Antibody Fv designs against a Dietzia DUF448 domain-containing protein

Target: MRVRHDQQQSAAEVRGPVRTCVGCRRRDSDSRLLRIVLDPRAAALSPDPGRRAVGRGAWVHRDQRCITTALDRKAFTRSLRITGNVSHDAISEVLETLSS

Starting Fv: VH: QVQLVQSGAEVKKPGASVKVSCKAFGYTFTDYAIHWVRQAPGQGLEWVGWIKTGDGRTKYAQKFQGRVTMTRDTSISTAYMELSRLRSDDTAVYYCARKESSGSYGALGVWGQGTMVTVSS VL: DIQMTQSPSSVSASVGDRVTIACRASQDIVDFLNWYQQRPGKAPQLLIYAADTLESGVPSRFSGSGSGTDFTLTINSLQPEDFATYYCQQYFLAPLTFGGGTKLEIK

Co-folded model of the target and the binder:
């Protein structure tokens, strides 16, 4: 599945680190991606828009297709190397807002 | 071509209810949520909530929870917002809106013309 | 809830001027920000989405910038038809929230 961001030519001005979207598996500037982390106290995945949470992050385009694909394929827990059950509710809320 | 057309202006007394309609044209009604946004005279825009037109699920801003009910009739491509226990500070223009496209962006690009609701004793 | 603060609340400027309007979110919203223009007596119209992407048909004198919490709408070479109120709006999480608006008056 492709998202519209792939219509950009190789951008001459990629600012900051480049990460792989766990939804579409394309690389992009982290400025176009949302970082997702485990909040171990809540046993839940959490958006980390400020990119200040410690630990491993998973990255996804702020795009309903990418987020849906990542949820459907359990890509967040796989990328974060999570073996237990964790809540995805906060991610689903971002998706619901974006898709509504 | 894509259009939202709202019901006409309403004048109500405090304590009454109002039900505003929003009829959709030019697209598949069940593909898009309908948002309701209000604007008191001389004031800014305030989101009231949305209804998912396909299944009827709603989300309301906390200040309206318990007073607002959003419904839809898919057979006539029409959404409704009912606000109860009206008070004078509910006087506003009420807009329905839909996002610009079904893509990845949550921007409200299609707006109805607005419905003035006046609450006065 | 994510609060959006706009500044200034009003601005007076002349045709041809460059005008800048600021919007600040109470928490990081990445680039989940829209700008709307509202002319007197009319429904709002989408100008910019995703912080910096112009809606189809919007003149190139409009531009948006920012990410995180601080966002800017810029109008280069102000035209008479730009006399309106401008609103930012976040769409990161419900409830969707708007800035208080900036009324642009032409001298």
């Amino acid at each position: 599945m492709r998202v519209r961001h792939d219509q950009q030519q190789s951008a001459a001005e990629v600012r900051g680190p480049v990460r792989t979207c766990v939804g579409c598996r394309r690389r992009d500037s982290d400025s176009r991606l949302l970082r997702i982390v485990l909040d171990p106290r809540a046993a839940a995945l959490s958006p980390d828009p400020g990119r200040r949470a410690v630990g491993r992050g998973a990255w996804v385009h702020r795009d309903q297709r990418c987020i849906t694909t990542a949820l459907d394929r359990k890509a967040f827990t796989r990328s974060l190397r999570i073996t237990g059950n964790v809540s995805h509710d906060a991610i689903s809320e971002v998706l619901e807002t974006l898709s509504s | 071509q894509v259009q939202l057309v709202q019901s006409g202006a309403e004048v109500k007394k405090p304590g009454a209810s109002v039900k505003v309609s929003c009829k959709a044209f030019g697209y598949t009604f069940t593909d898009y949520a309908i948002h309701w946004v209000r604007q008191a005279p001389g004031q800014g825009l305030e989101w009231v909530g949305w209804i998912k037109t396909g299944d009827g699920r709603t989300k309301y801003a906390q200040k309206f929870q318990g007073r607002v009910t959003m419904t839809r009739d898919t057979s006539i491509s029409t959404a409704y917002m009912e606000l109860s226990r009206l008070r004078s500070d509910d006087t506003a223009v009420y807009y329905c809106a839909r996002k610009e496209s079904s893509g990845s962006y949550g921007a409200l690009g299609v707006w109805g013309q607005g419905t003035m609701v006046t609450v006065s004793s | 809830d994510i609060q959006m603060t706009q500044s200034p609340s009003s601005v007076s400027a002349s045709v041809g001027d460059r005008v800048t309007i600021a919007c600040r979110a109470s928490q990081d919203i990445v680039d989940f920000l829209n700008w709307y223009q509202q002319r007197p007596g009319k429904a709002p119209q989408l100008l910019i989405y995703a912080a910096d992407t112009l809606e189809s048909g919007v003149p190139s004198r409009f531009s948006g910038s920012g990410s995180g919490t601080d966002f800017t709408l810029t109008i280069n070479s102000l035209q008479p038809e730009d006399f309106a109120t401008y609103y930012c709006q976040q769409y990161f999480l419900a409830p969707l929230t708007f800035g208080g608006g900036t009324k642009l008056e032409i001298k």

The starting Fv covered a helical stretch of the target at E93–L98, the terminal S100, and loop residues P49, R62 and D63. Binder residues are marked HC (heavy chain) or LC (light chain) and numbered sequentially along each chain; unmarked residues are the target's. All structures and outcomes here were predicted, and none was tested experimentally.

The first candidate combined HC K52→E, at a lysine grazing E96, S99 and S100, with HC G103→S, beside Q64. Modeling suggested looser binding than the start. No reliable pose emerged, though a glutamate near E96 may have been repelled.

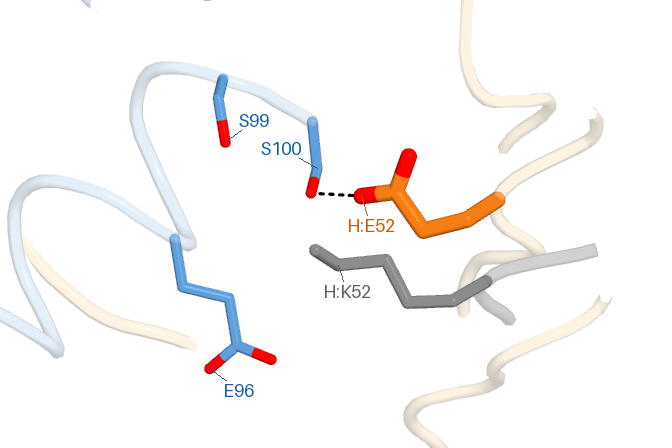
HC K52→E near E96, S99 and S100, with the old side chain gray, the new one orange and target residues blue. In every panel, a dashed line is a polar contact in that particular model; the discussion ignores those that don't recur across predictions.

HC R57→K and HC K59→A altered two CDR-H2 residues that formed salt bridges with E96. This candidate was predicted to be a weaker binder than the start. Its placement was uncertain, but alanine removed a charge that probably helped hold E96.

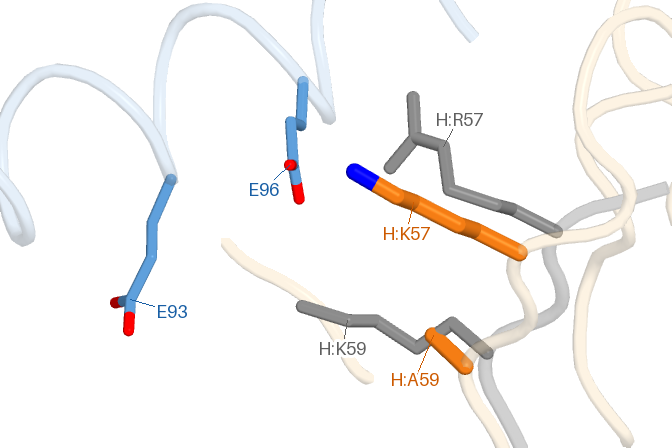
HC R57→K and HC K59→A near E93 and E96.

LC V30→Y and LC F92→K replaced a valine against P49 and R62 and a phenylalanine against P49 and V94. Predicted affinity fell far below that of the start. The model settled on no pose; lysine plausibly suited this nonpolar patch poorly.

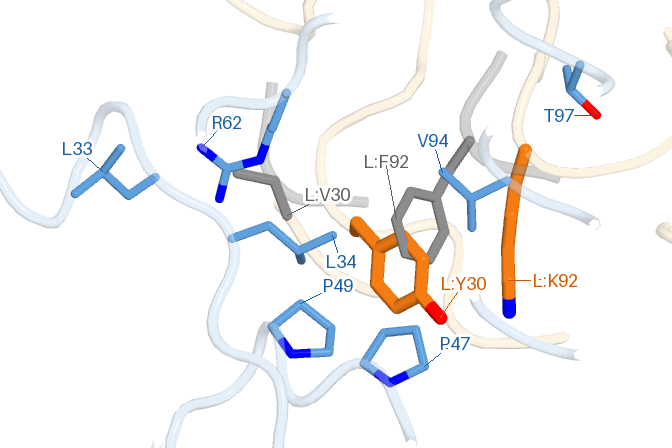
LC V30→Y and LC F92→K near P49, R62 and V94.

LC V30→M changed the same valine, while LC T53→N altered a residue with no steady contact. Computed binding increased over the start, making this the current lead. Methionine kept P49 and R62 and added L34, perhaps through its longer, flexible reach; the asparagine stayed off the target. LC Y91 lost L98, and LC F92 lost V94.

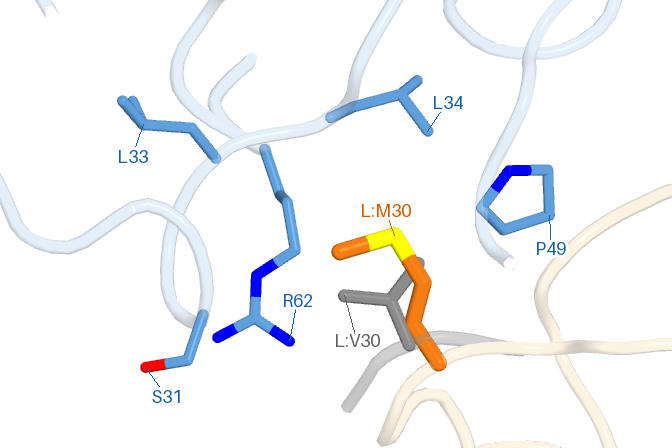
LC V30→M near L34, P49 and R62.

HC W50→H and HC K99→Y replaced a tryptophan lying on E96 and T97 and a lysine hydrogen-bonded to the L98 backbone. The model suggested much looser binding than the current lead. It gave no dependable pose, but the smaller ring may have covered the helix less well.

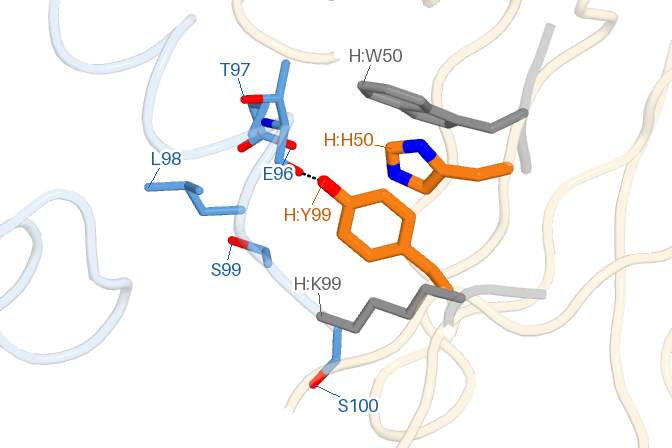
HC W50→H and HC K99→Y near E96–S100.

LC D31→L removed an aspartate paired with R62, and LC F92→Y added a hydroxyl to the ring now resting on L34 and P49. The candidate was expected to bind far more weakly than the current lead. Its geometry was unresolved; losing the charge or burying the hydroxyl could have been costly.

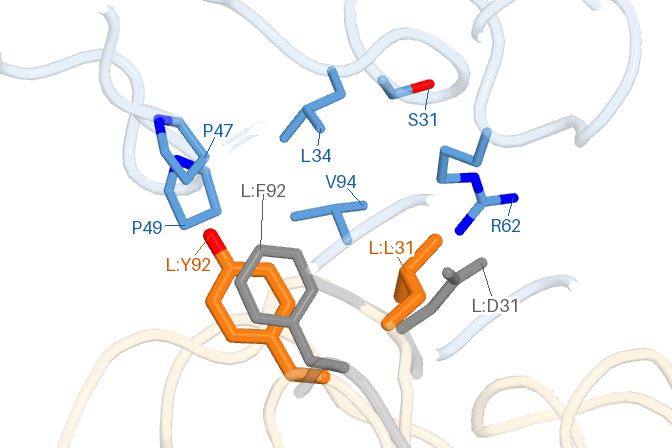
LC D31→L and LC F92→Y, laid onto the earlier pose, near L34, P49 and R62.

LC F92→L and LC L93→V shrank neighbors that touched L34 and P49, and E93 and V94, respectively. Predicted affinity dropped sharply against the current lead. No clear pose formed, possibly because the smaller side chains left both surfaces underfilled.

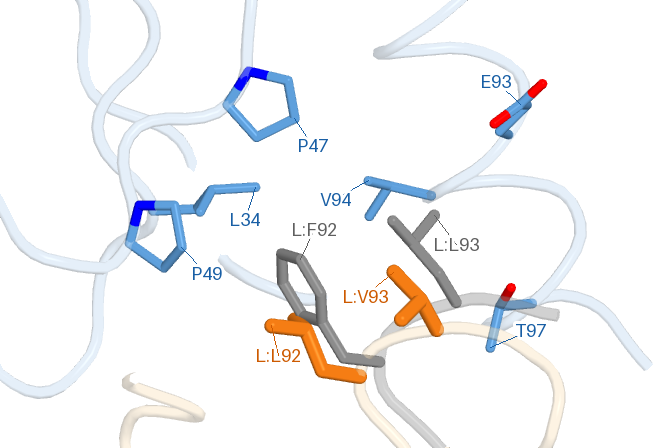
LC F92→L and LC L93→V near L34, P49, E93 and V94.

HC G103→P and HC G106→P replaced two CDR-H3 glycines that lacked steady contacts. Computed binding rose, and both changes joined the current lead. HC P106 packed against L98, while HC P103 brushed R4 and R62–R65. HC K99 also gained contact with S99, and HC Y105 with R2. Proline restricts backbone motion, so the pair may have held the loop in a suitable shape.

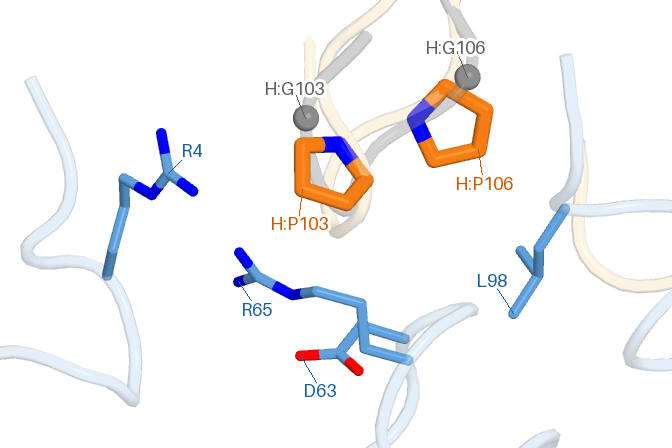
HC G103→P and HC G106→P near R4, D63, R65 and L98.

LC D31→W and LC A50→W replaced the aspartate, by then bridging R2 and R62, and an alanine just reaching R2. Modeled binding was far looser than for the current lead. No trustworthy pose resulted; two bulky rings may have crowded the arginines.

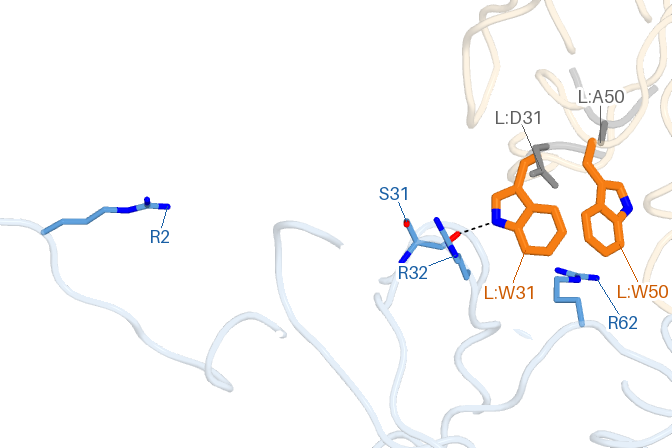
LC D31→W and LC A50→W near R2 and R62.

HC P103→G undid the proline skimming R4 and R62–R65, and LC A94→F enlarged a residue whose backbone hydrogen-bonded to T97. The prediction was a much weaker binder than the current lead. The glycine made no steady contact, while phenylalanine lay on E93, E96 and T97, its backbone bonding to E93. The pose shifted: despite some new contacts, HC W50 lost T97 and HC K52 lost hydrogen bonds to the E96 and S99 backbones. Added bulk or a looser loop could have displaced the Fv.

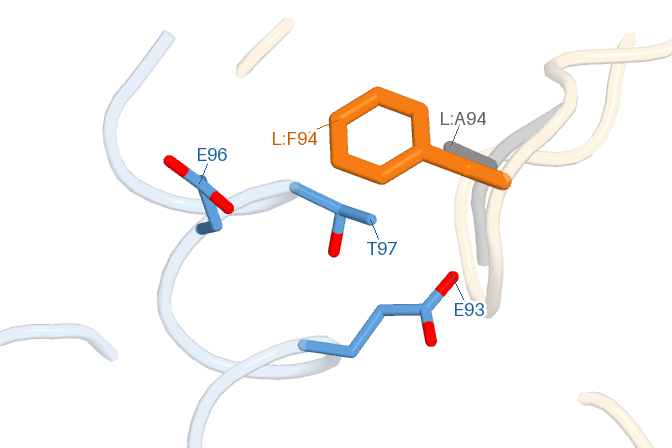
LC A94→F near E93, E96 and T97.

LC F92→E replaced the ring on L34 and P49, and LC L96→V shortened a residue at the edge of T97. Predicted affinity was far below that of the current lead. The pose was uncertain, but a carboxylate would likely be costly to bury there.

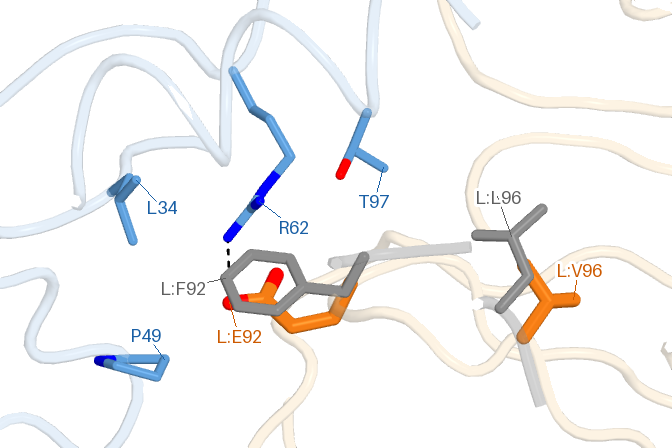
LC F92→E and LC L96→V near L34, P49 and T97.

HC K52→T replaced the lysine hydrogen-bonded to E96 and S99, and LC D31→E lengthened the acid bridging R2 and R62. Computed binding increased, and this became the current lead. Threonine only grazed S100, glutamate had no steady contact, and HC K99 lost L98. However, HC A33 and HC W50 now packed against S100, and HC H35 bonded to its backbone. Better seating of the target's terminus may have outweighed the losses.

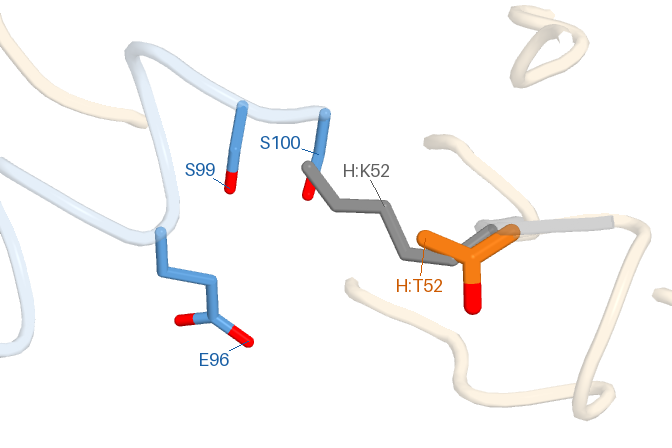
HC K52→T near E96, S99 and S100.

HC Y105→R and LC L93→F replaced a tyrosine now on R4 and the leucine on E93 and V94. The modeled complex suggested much looser binding than the current lead. Arginine found no steady partner, perhaps repelled by R4, and phenylalanine kept only V94. Backbone hydrogen bonds from HC P103 to Q64 and LC A94 to T97 also disappeared.

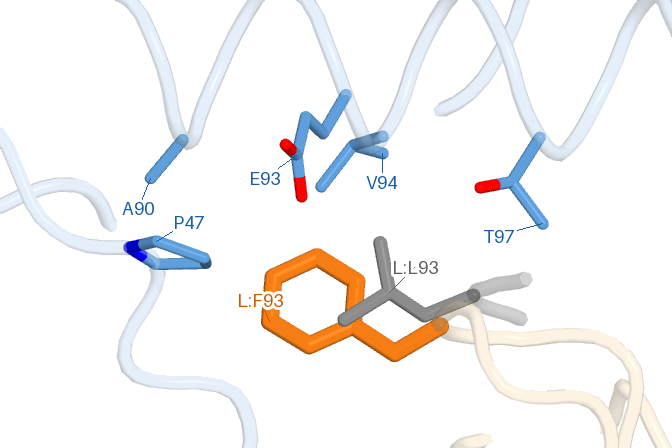
LC L93→F near E93, V94 and T97.

HC P106→M and LC F32→M replaced rings resting on L98 and R62, respectively. This candidate was predicted to bind far more weakly than the current lead. It could not be placed reliably; flexible methionines may have sacrificed loop rigidity, an aromatic face for R62, or both.

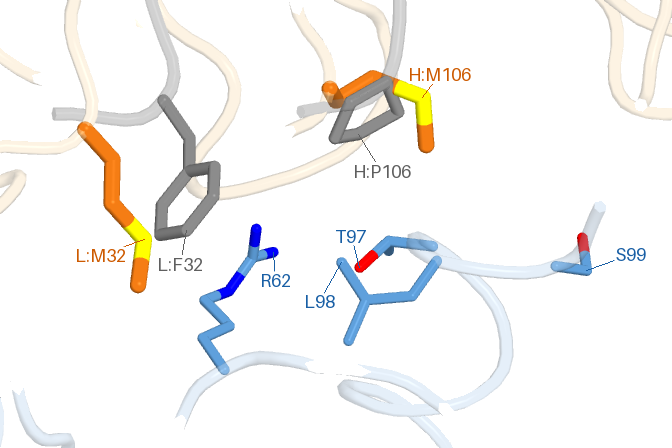
HC P106→M and LC F32→M near R62 and L98.

LC E31→D reverted a residue without steady contacts, and LC F92→L replaced the ring covering L34, P49 and R62. Predicted affinity fell steeply against the current lead. Aspartate regained the R62 salt bridge, but leucine merely skimmed V94 and T97, and HC P103 lost its bond to Q64. The bridge apparently could not offset the lost packing.

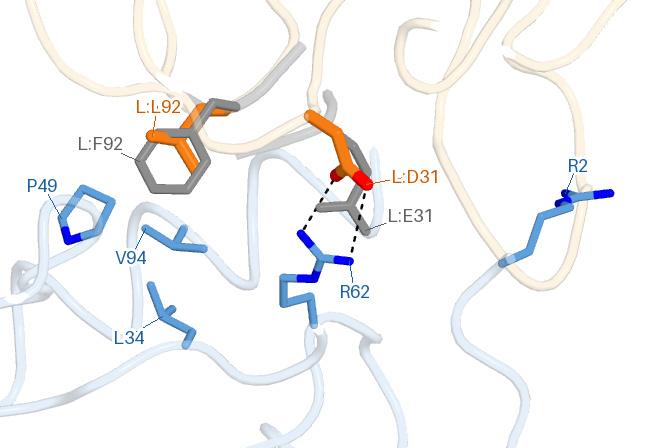
LC E31→D and LC F92→L near L34, P49, R62 and V94.

The best design carried HC K52→T, HC G103→P, HC G106→P, LC V30→M, LC D31→E and LC T53→N. It was predicted to bind far better than the start, with a confidently modeled interface.

Final Fv: VH: QVQLVQSGAEVKKPGASVKVSCKAFGYTFTDYAIHWVRQAPGQGLEWVGWITTGDGRTKYAQKFQGRVTMTRDTSISTAYMELSRLRSDDTAVYYCARKESSPSYPALGVWGQGTMVTVSS VL: DIQMTQSPSSVSASVGDRVTIACRASQDIMEFLNWYQQRPGKAPQLLIYAADNLESGVPSRFSGSGSGTDFTLTINSLQPEDFATYYCQQYFLAPLTFGGGTKLEIK

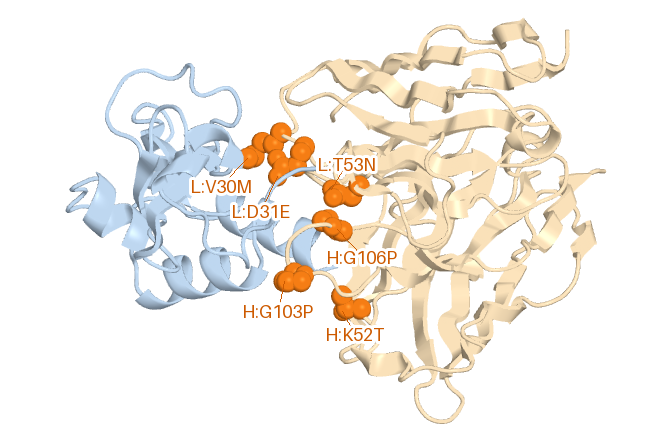
The final complex, with the target pale blue, the binder pale orange and side chains differing from the start as orange spheres.

Because changes came in pairs, single-residue preferences remained inferences. On the L34, P49 and R62 patch, the predictions favored a flexible nonpolar side chain at LC 30 and phenylalanines at LC 32 and LC 92. Along the helix, they favored leucine at LC 93, a small residue at LC 94, tryptophan at HC 50, and positive charges at HC 57 and HC 59 facing E96. A short side chain at HC 52 went with closer contact at S100. In CDR-H3, they favored prolines at HC 103 and HC 106, lysine at HC 99, and tyrosine at HC 105 against R4.

The clearest thing to avoid was replacing LC F92, since every candidate that did so fared far worse in the models. The predictions also disfavored added bulk at LC 50, LC 93 or LC 94, and like charges facing E96 or R4. At LC 31 they favored an acid over a hydrophobic residue, although a salt bridge there appeared dispensable.